Single and paired changes in a nanobody designed against copper resistance protein C

Target, copper resistance protein C: MSYIKTAVALSVGLLFSGLAQAHPKLLSSTPAEGAEGAAPAKIELHFSENLMTKFSGAKLLMTEMPGMSAHSPMPMPAKVSGSDDPKTMVISPNAPLAAGTYQVQWRAVSSDTHPITGNVTFKVK

Starting nanobody (the binder): QVQLQESGGGLVQPGGSLRLSCAASGSNSRILAVGWYRQPPGKQREWVATIFIGGSIIYADSVKGRFAISRDNAKNTVYLQMNDLKPEDTAVYYCNARQAKGSSWGQGTQVTVSS

Predicted complex (target, then binder):
């Protein structure tokens, strides 16, 4: 007496995400992408990986102001540093930011030494 | 509202020099930066040089080594010393005073570099 039990094998699909990307990814920023608000005293970038501060960095540009095009971005003097959180990059402008559109162009390097780049754009009102 | 008055423009030969002045008056709101901008004939206004409230200075690549921005706080005046002038420096030169919430423009001064 043999009943063929149809075992629906629930294939537990182990979703191997292959080699998980070890590259740093921007998770959030203050100001956020596309934010409009008061002038920040500092800009924070929060990454998915610990940064090698020595090889990571950023530039701050003013890309727009009333009556001006983006053809001549102004390089804003700023200090770039790490923080107590090794996943956070801090950009501190040397002078208060006036109203305008700003772009942070960042480069992040983690322990895998592969650099990732990107940008964040925000507006000061 | 801060008011700005440019002066010092004129006609010069290539290789010549001019000093532009930007005198500020009016509002006592804190000025965060003063910049020089120029509008060449038939082109959009472009940035030239900026002096920040903390004393940092930046220049557009096209004028580095030829132009020098400076400030006289006692006179509320920012200067642009323009040396080794070239025909492509021909433009109306404007100053701009940037404050936390906005900016003010002067009316401009014409610079013409022609042989």
């Amino acid at each position: 007496m043999s009943y063929i039990k149809t075992a629906v094998a629930l294939s537990v699909g182990l979703l191997f995400s292959g080699l998980a990307q070890a590259h740093p990814k921007l998770l959030s920023s203050t100001p956020a992408e596309g934010a409009e608000g008061a002038a920040p005293a500092k800009i924070e970038l929060h990454f998915s990986e610990n940064l090698m501060t020595k090889f990571s960095g950023a530039k701050l540009l003013m890309t727009e102001m009333p009556g001006m095009s983006a053809h001549s971005p102004m390089p804003m003097p700023a200090k770039v540093s790490g923080s107590d959180d090794p996943k956070t990059m801090v950009i501190s402008p040397n002078a208060p930011l006036a109203a305008g559109t700003y772009q942070v162009q960042w480069r992040a390097v983690s322990s895998d030494t592969h650099p990732i780049t990107g940008n964040v754009t925000f507006k000061v009102k | 509202q801060v008011q700005l008055q440019e002066s010092g423009g004129g006609l010069v030969q290539p290789g010549g020099s001019l000093r532009l002045s930007c005198a500020a008056s009016g509002s006592n709101s804190r000025i965060l930066a003063v910049g020089w901008y120029r509008q060449p004939p038939g082109k959009q206004r472009e940035w030239v040089a900026t002096i920040f409230i903390g004393g940092s200075i930046i220049y557009a690549d096209s004028v580095k080594g030829r132009f020098a921005i400076s400030r006289d706080n006692a006179k509320n005046t920012v200067y642009l010393q323009m040396n080794d002038l070239k025909p492509e420096d021909t433009a109306v030169y404007y100053c701009n005073a940037r404050q936390a919430k906005g900016s003010s423009w002067g009316q401009g001064t014409q610079v013409t570099v022609s042989s």

The site was a largely nonpolar surface of the target, formed by strand residues M62, M65, M74, P75, M76 and Y102 and by loop residues including P66, M68, P77 and the stretch from N94 to A99. Every structure, and every gain, loss or lack of effect described here, was computed rather than measured. Residues are numbered sequentially along each chain, without an antibody numbering scheme. All changes were in the binder, and each mutant was compared with the template, the best design up to that point.

R98W, in CDR3, was predicted to weaken binding. The arginine had lain against target M62, M65 and A98 and hydrogen-bonded to the backbone of target A99. Tryptophan reached target M74 and M76 but gave up M65 and the hydrogen bond. Although methionines often accommodate aromatic rings, this spot may have preferred a flexible, charged chain.

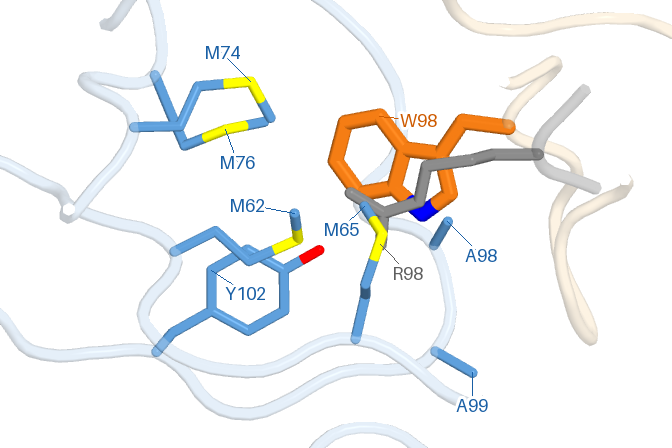
R98W near target M62, M65, M74, M76 and A99, with the old side chain gray, the new one orange and target residues blue. These views use one predicted model apiece and draw its polar contacts as dashes; the discussion ignores those that don't recur across predictions.

L32R, in CDR1, was predicted to diminish binding sharply. Leucine had rested on target P96 and A98, whereas the mutant could not be placed reliably on the target. That nonpolar patch probably offered nothing to offset burying a charge.

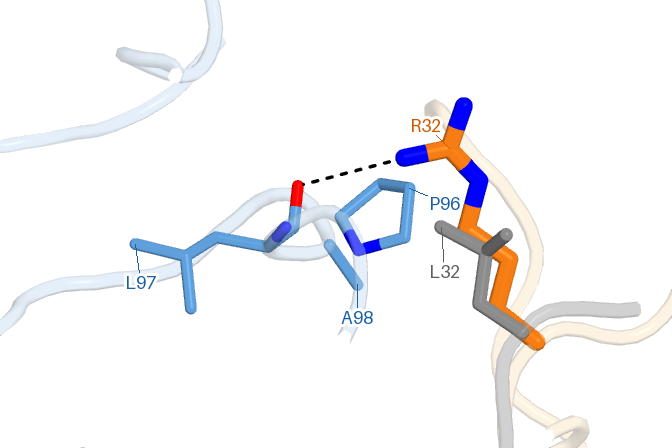
L32R beside target P96, L97 and A98.

Predicted binding also fell with L32F. Phenylalanine kept target P96 but lost A98, and the backbone hydrogen bond between binder A100 and target A99 disappeared. The larger ring may have disturbed the seating of CDR3.

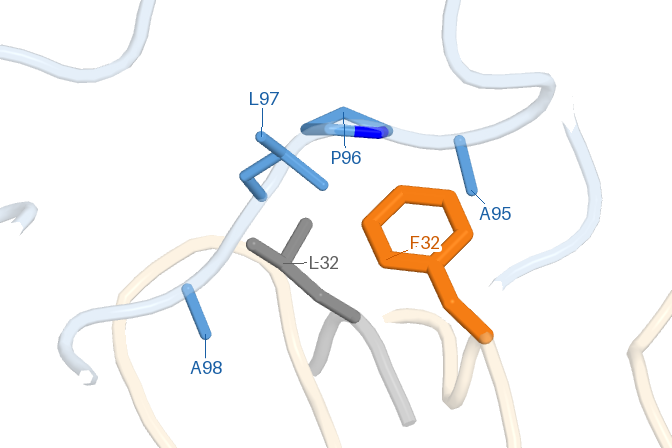
L32F with target A95 to A98.

R98Y was predicted to weaken binding. Tyrosine retained the arginine's nonpolar partners and added target M74, but lacked the hydrogen bond to target A99. As with tryptophan, extra methionine contact did not appear to make up for a rigid, uncharged side chain.

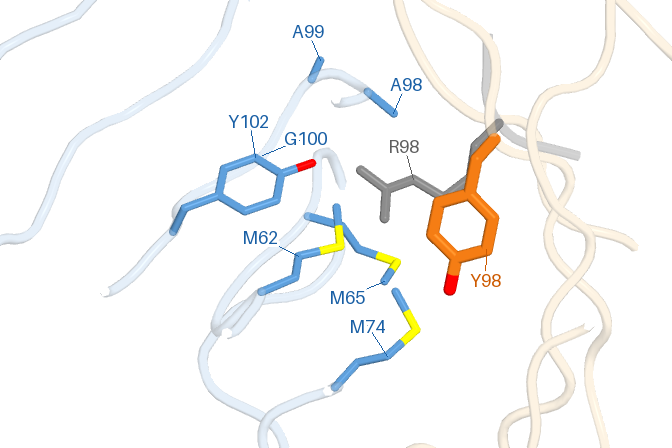
R98Y among target M62, M65, M74, A98 and A99.

For F52T, in CDR2, the predicted loss of binding was large. The phenylalanine had covered target M76 and P77, and without it no dependable binding arrangement emerged. Threonine was presumably too small and polar to replace the ring.

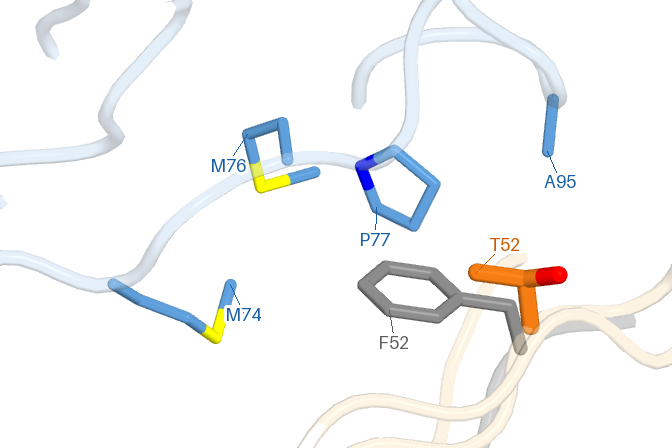
F52T near target M74, M76 and P77.

G54T, also in CDR2, was predicted to strengthen binding. Glycine had made no lasting contact, while threonine settled against target A95, plausibly adding buried surface through its methyl group. This mutant became the template.

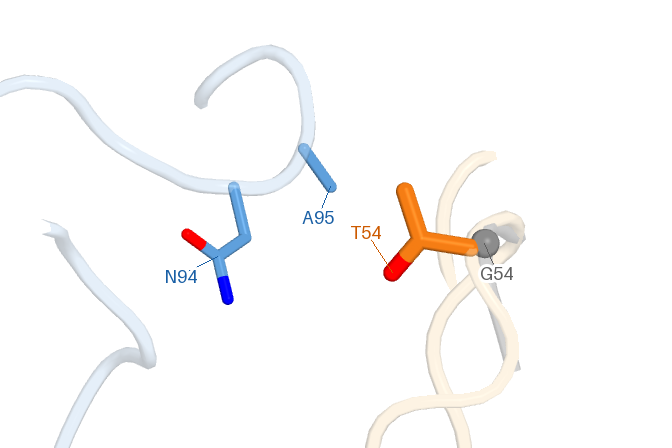
G54T beside target N94 and A95.

I58N left predicted binding about the same. This CDR2 position traded nonpolar contact with target M74 and P75 for a hydrogen bond to the P75 backbone, while binder F52 picked up M74. The gains and losses may have balanced, and the template kept I58.

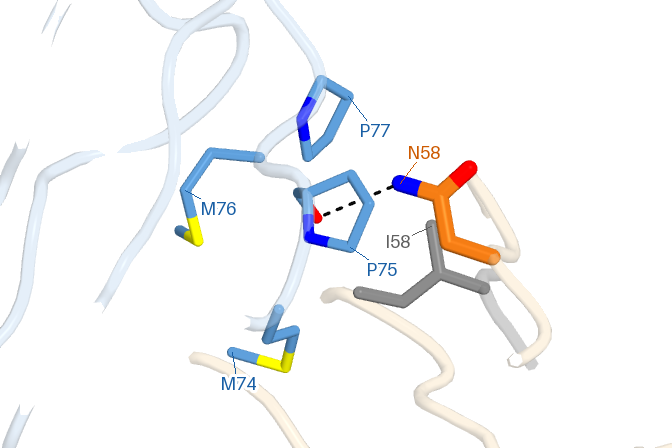
I58N alongside target M74 to P77.

S103F, in CDR3, was predicted to diminish binding greatly. Serine had only grazed target M65, and phenylalanine leaned on target P66. The new contact did not explain the loss, though the ring may have been too bulky for this part of the loop.

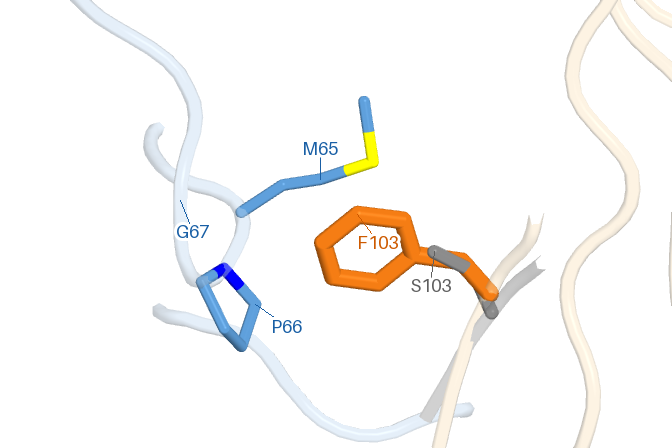
S103F near target M65, P66 and G67.

Weaker binding was predicted for T54N. Asparagine formed a hydrogen bond to the backbone of target N94 but abandoned the threonine's contact with target A95. Nonpolar contact seemed more valuable here, perhaps because an exposed hydrogen bond must compete with water.

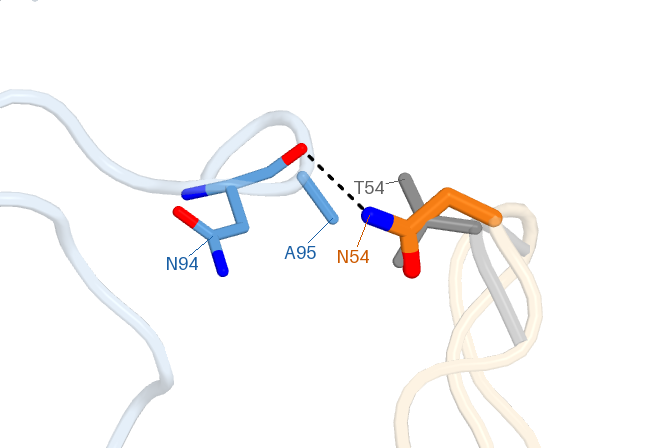
T54N next to target N94 and A95.

L32A was predicted to weaken binding severely. Alanine held neither target P96 nor A98, and binder F52 lost a contact with target A95. A lone methyl group was probably too short to span the space that leucine had filled.

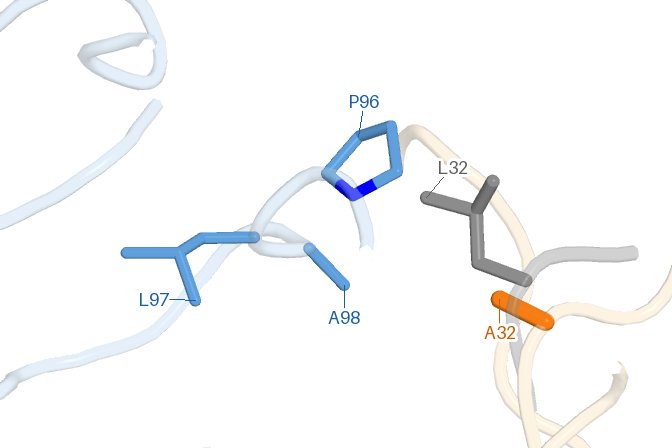
L32A opposite target P96, L97 and A98.

Together, S56Y in CDR2 and K101Y in CDR3 were predicted to diminish binding steeply. Y56 kept the serine's contact with target P77 and added both contact and a hydrogen bond with target N94. Y101, like the lysine, only brushed target A99 and K125. These contacts did not account for the decline, which could not be assigned to either change.

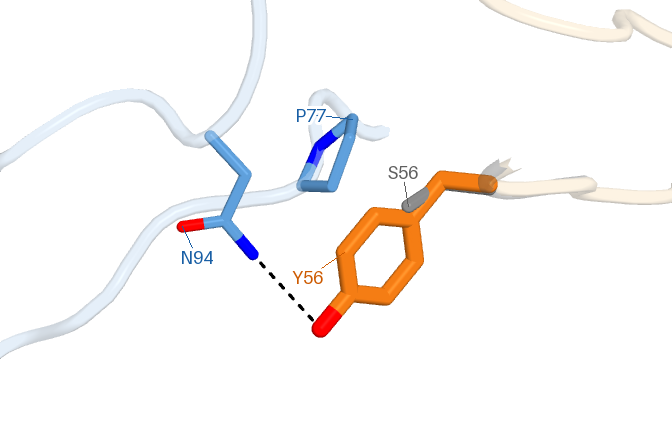
S56Y with target P77 and N94.

L32V lowered predicted binding. The shorter valine merely skimmed target P96 and no longer reached A98. With arginine, phenylalanine and alanine also faring worse, the patch appeared to select for leucine's length and shape as well as its nonpolar character.

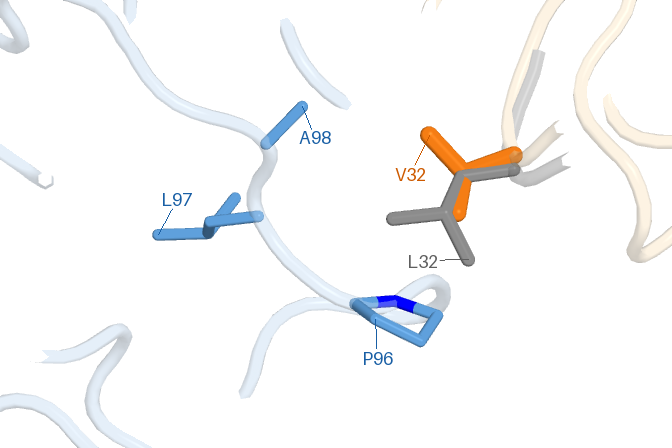
L32V facing target P96, L97 and A98.

S56D was predicted to boost binding and was carried into the template. Aspartate stayed against target P77 and gained a hydrogen bond to target N94, although binder F52 lost contact with target A95. Tyrosine had also bonded to N94, in a pair that fared poorly, so any benefit of that bond may have depended on coming from a compact side chain.

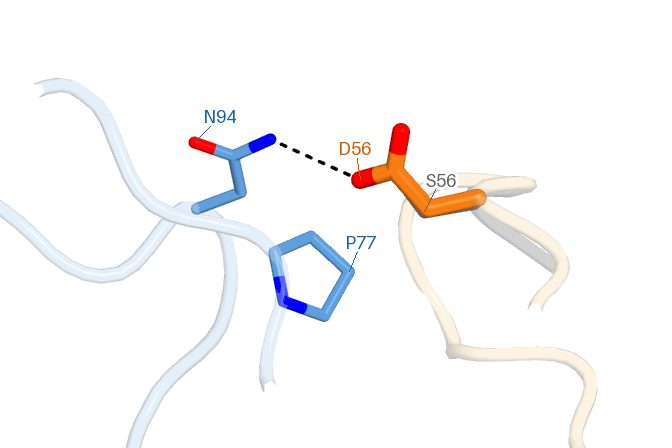
S56D with target P77 and N94.

R98K had little effect on predicted binding and was not retained. Lysine lay against target M62, M65 and A98 without the arginine's hydrogen bond to target A99, while binder Y37 and W47 gained contacts with target H71. Those gains may have compensated, but the result also suggested that the aromatic replacements had lacked flexibility or charge more than that particular bond.

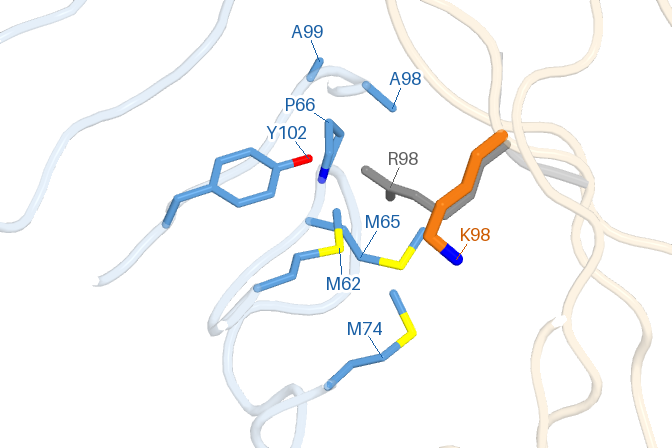
R98K among target M62, M65, A98 and A99.

The pair I53V, in CDR2, and K101A left predicted binding essentially unchanged. Valine, like isoleucine, was only marginally in touch with target A95. Alanine removed a hydrogen bond that K101 made to the backbone of target K125 in this template, and binder T50 lost target M74. These contacts seemed dispensable, and neither change was kept.

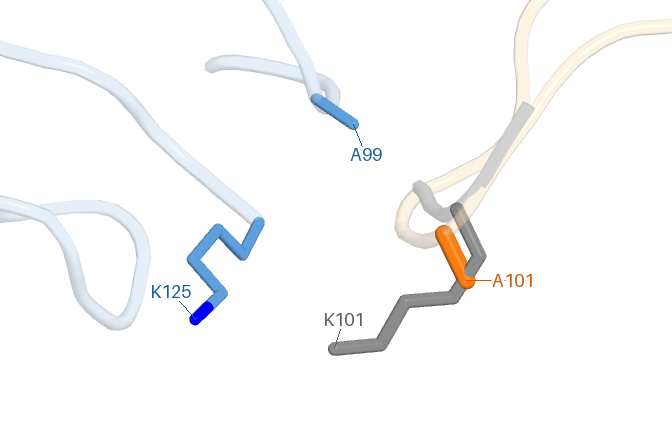
K101A near target A99 and K125.

Combined, I58V and S103P were predicted to strengthen binding, and both entered the template. V58 shifted from target M74 and P75 to P77, with binder F52 taking up M74. P103 sat against target M65 and P66, which serine had scarcely reached. Binder N96 also met target M65, while binder R98 left it and hydrogen-bonded to target Y102. Proline may have stiffened CDR3 while supplying a small nonpolar surface, but the contribution of each change was not isolated.

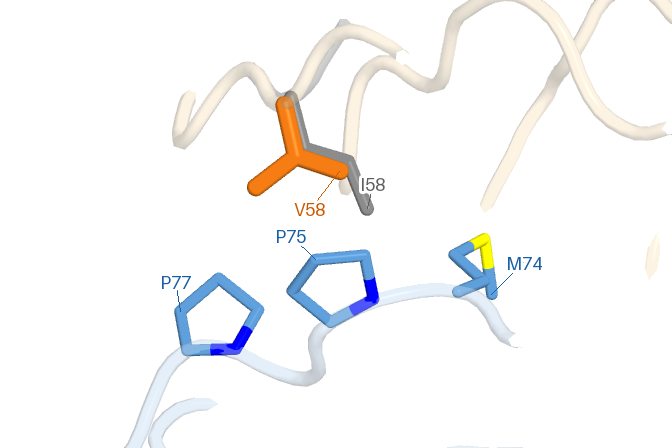
I58V alongside target M74, P75 and P77.

With K101G, predicted binding held steady, and the template stood. Lysine and glycine each made only glancing contact with target A99, consistent with a side chain that contributed little.

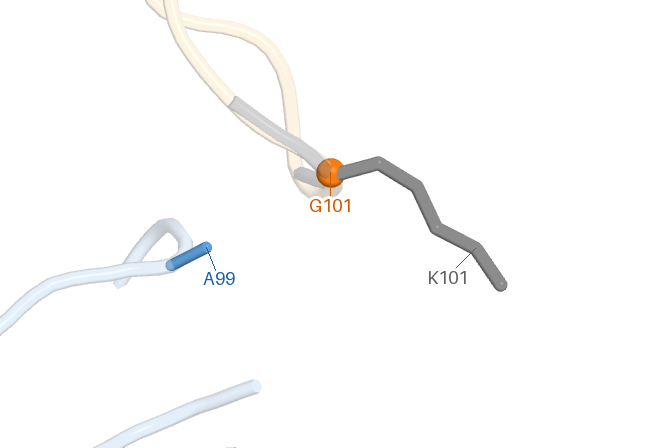
K101G beside target A99.

Q99L and G102T, both in CDR3, together made no clear difference to predicted binding and were not adopted. L99 remained at the fringe of target A98, and T102 lost the glycine's faint contacts with target P66 and A99. Binder K101 engaged target K125, and binder R98 exchanged target Y102 for M65, apparently with no net benefit.

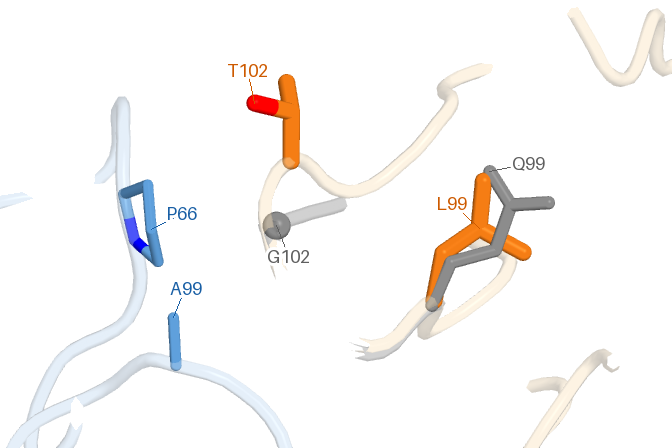
Q99L and G102T near target P66 and A99.

G102A was likewise neutral for predicted binding and was not kept. Alanine made no persistent contact, and binder R98 regained target M65. Glycine's light touch on target P66 and A99 seemed to matter little.

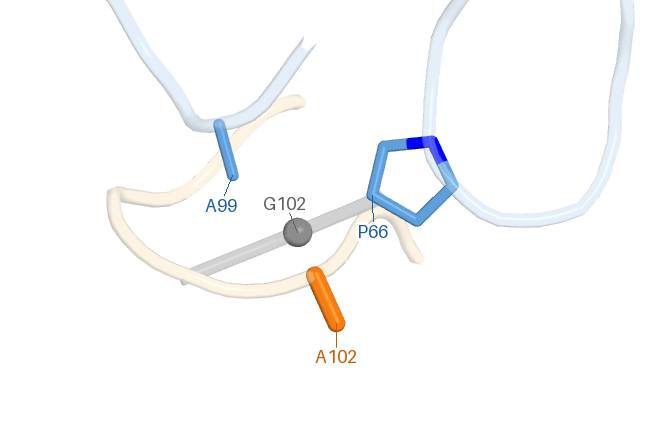
G102A near target P66 and A99.

The best design carried G54T, S56D, I58V and S103P. It was predicted to bind far more strongly than the starting nanobody, with a confidently modelled interface.

Final nanobody: QVQLQESGGGLVQPGGSLRLSCAASGSNSRILAVGWYRQPPGKQREWVATIFITGDIVYADSVKGRFAISRDNAKNTVYLQMNDLKPEDTAVYYCNARQAKGPSWGQGTQVTVSS

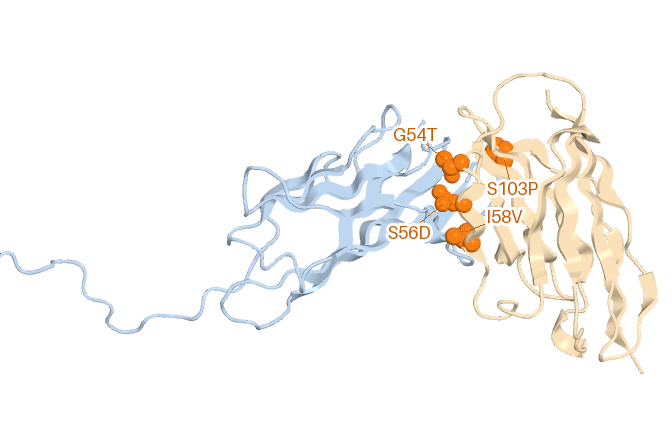
The final complex, with the target pale blue, the binder pale orange and side chains that differ from the start shown as orange spheres.

Overall, the predictions favored closely fitted nonpolar side chains over the target's methionines, prolines and alanines. The binder positions that seemed to carry the interface were 32, best as leucine against target P96 and A98; 52, a phenylalanine over target M74, M76 and P77; and 98, a flexible, positively charged arginine or lysine beside target M62. Binder framework residues Y37, R45, W47 and W105 covered target M65, M68, M74 and P75, but were not varied.

Around this core, the predictions favored compact side chains: threonine at binder position 54 against target A95, aspartate at 56 bonding to target N94, and valine at 58 together with proline at 103. Binder positions 53, 99, 101 and 102 mostly tolerated the changes tried. They disfavored charge, extra bulk or shortening at 32, a small polar residue at 52, asparagine at 54, aromatic rings at 98 or 103, and paired tyrosines at 56 and 101. An added contact or hydrogen bond did not by itself signal stronger predicted binding.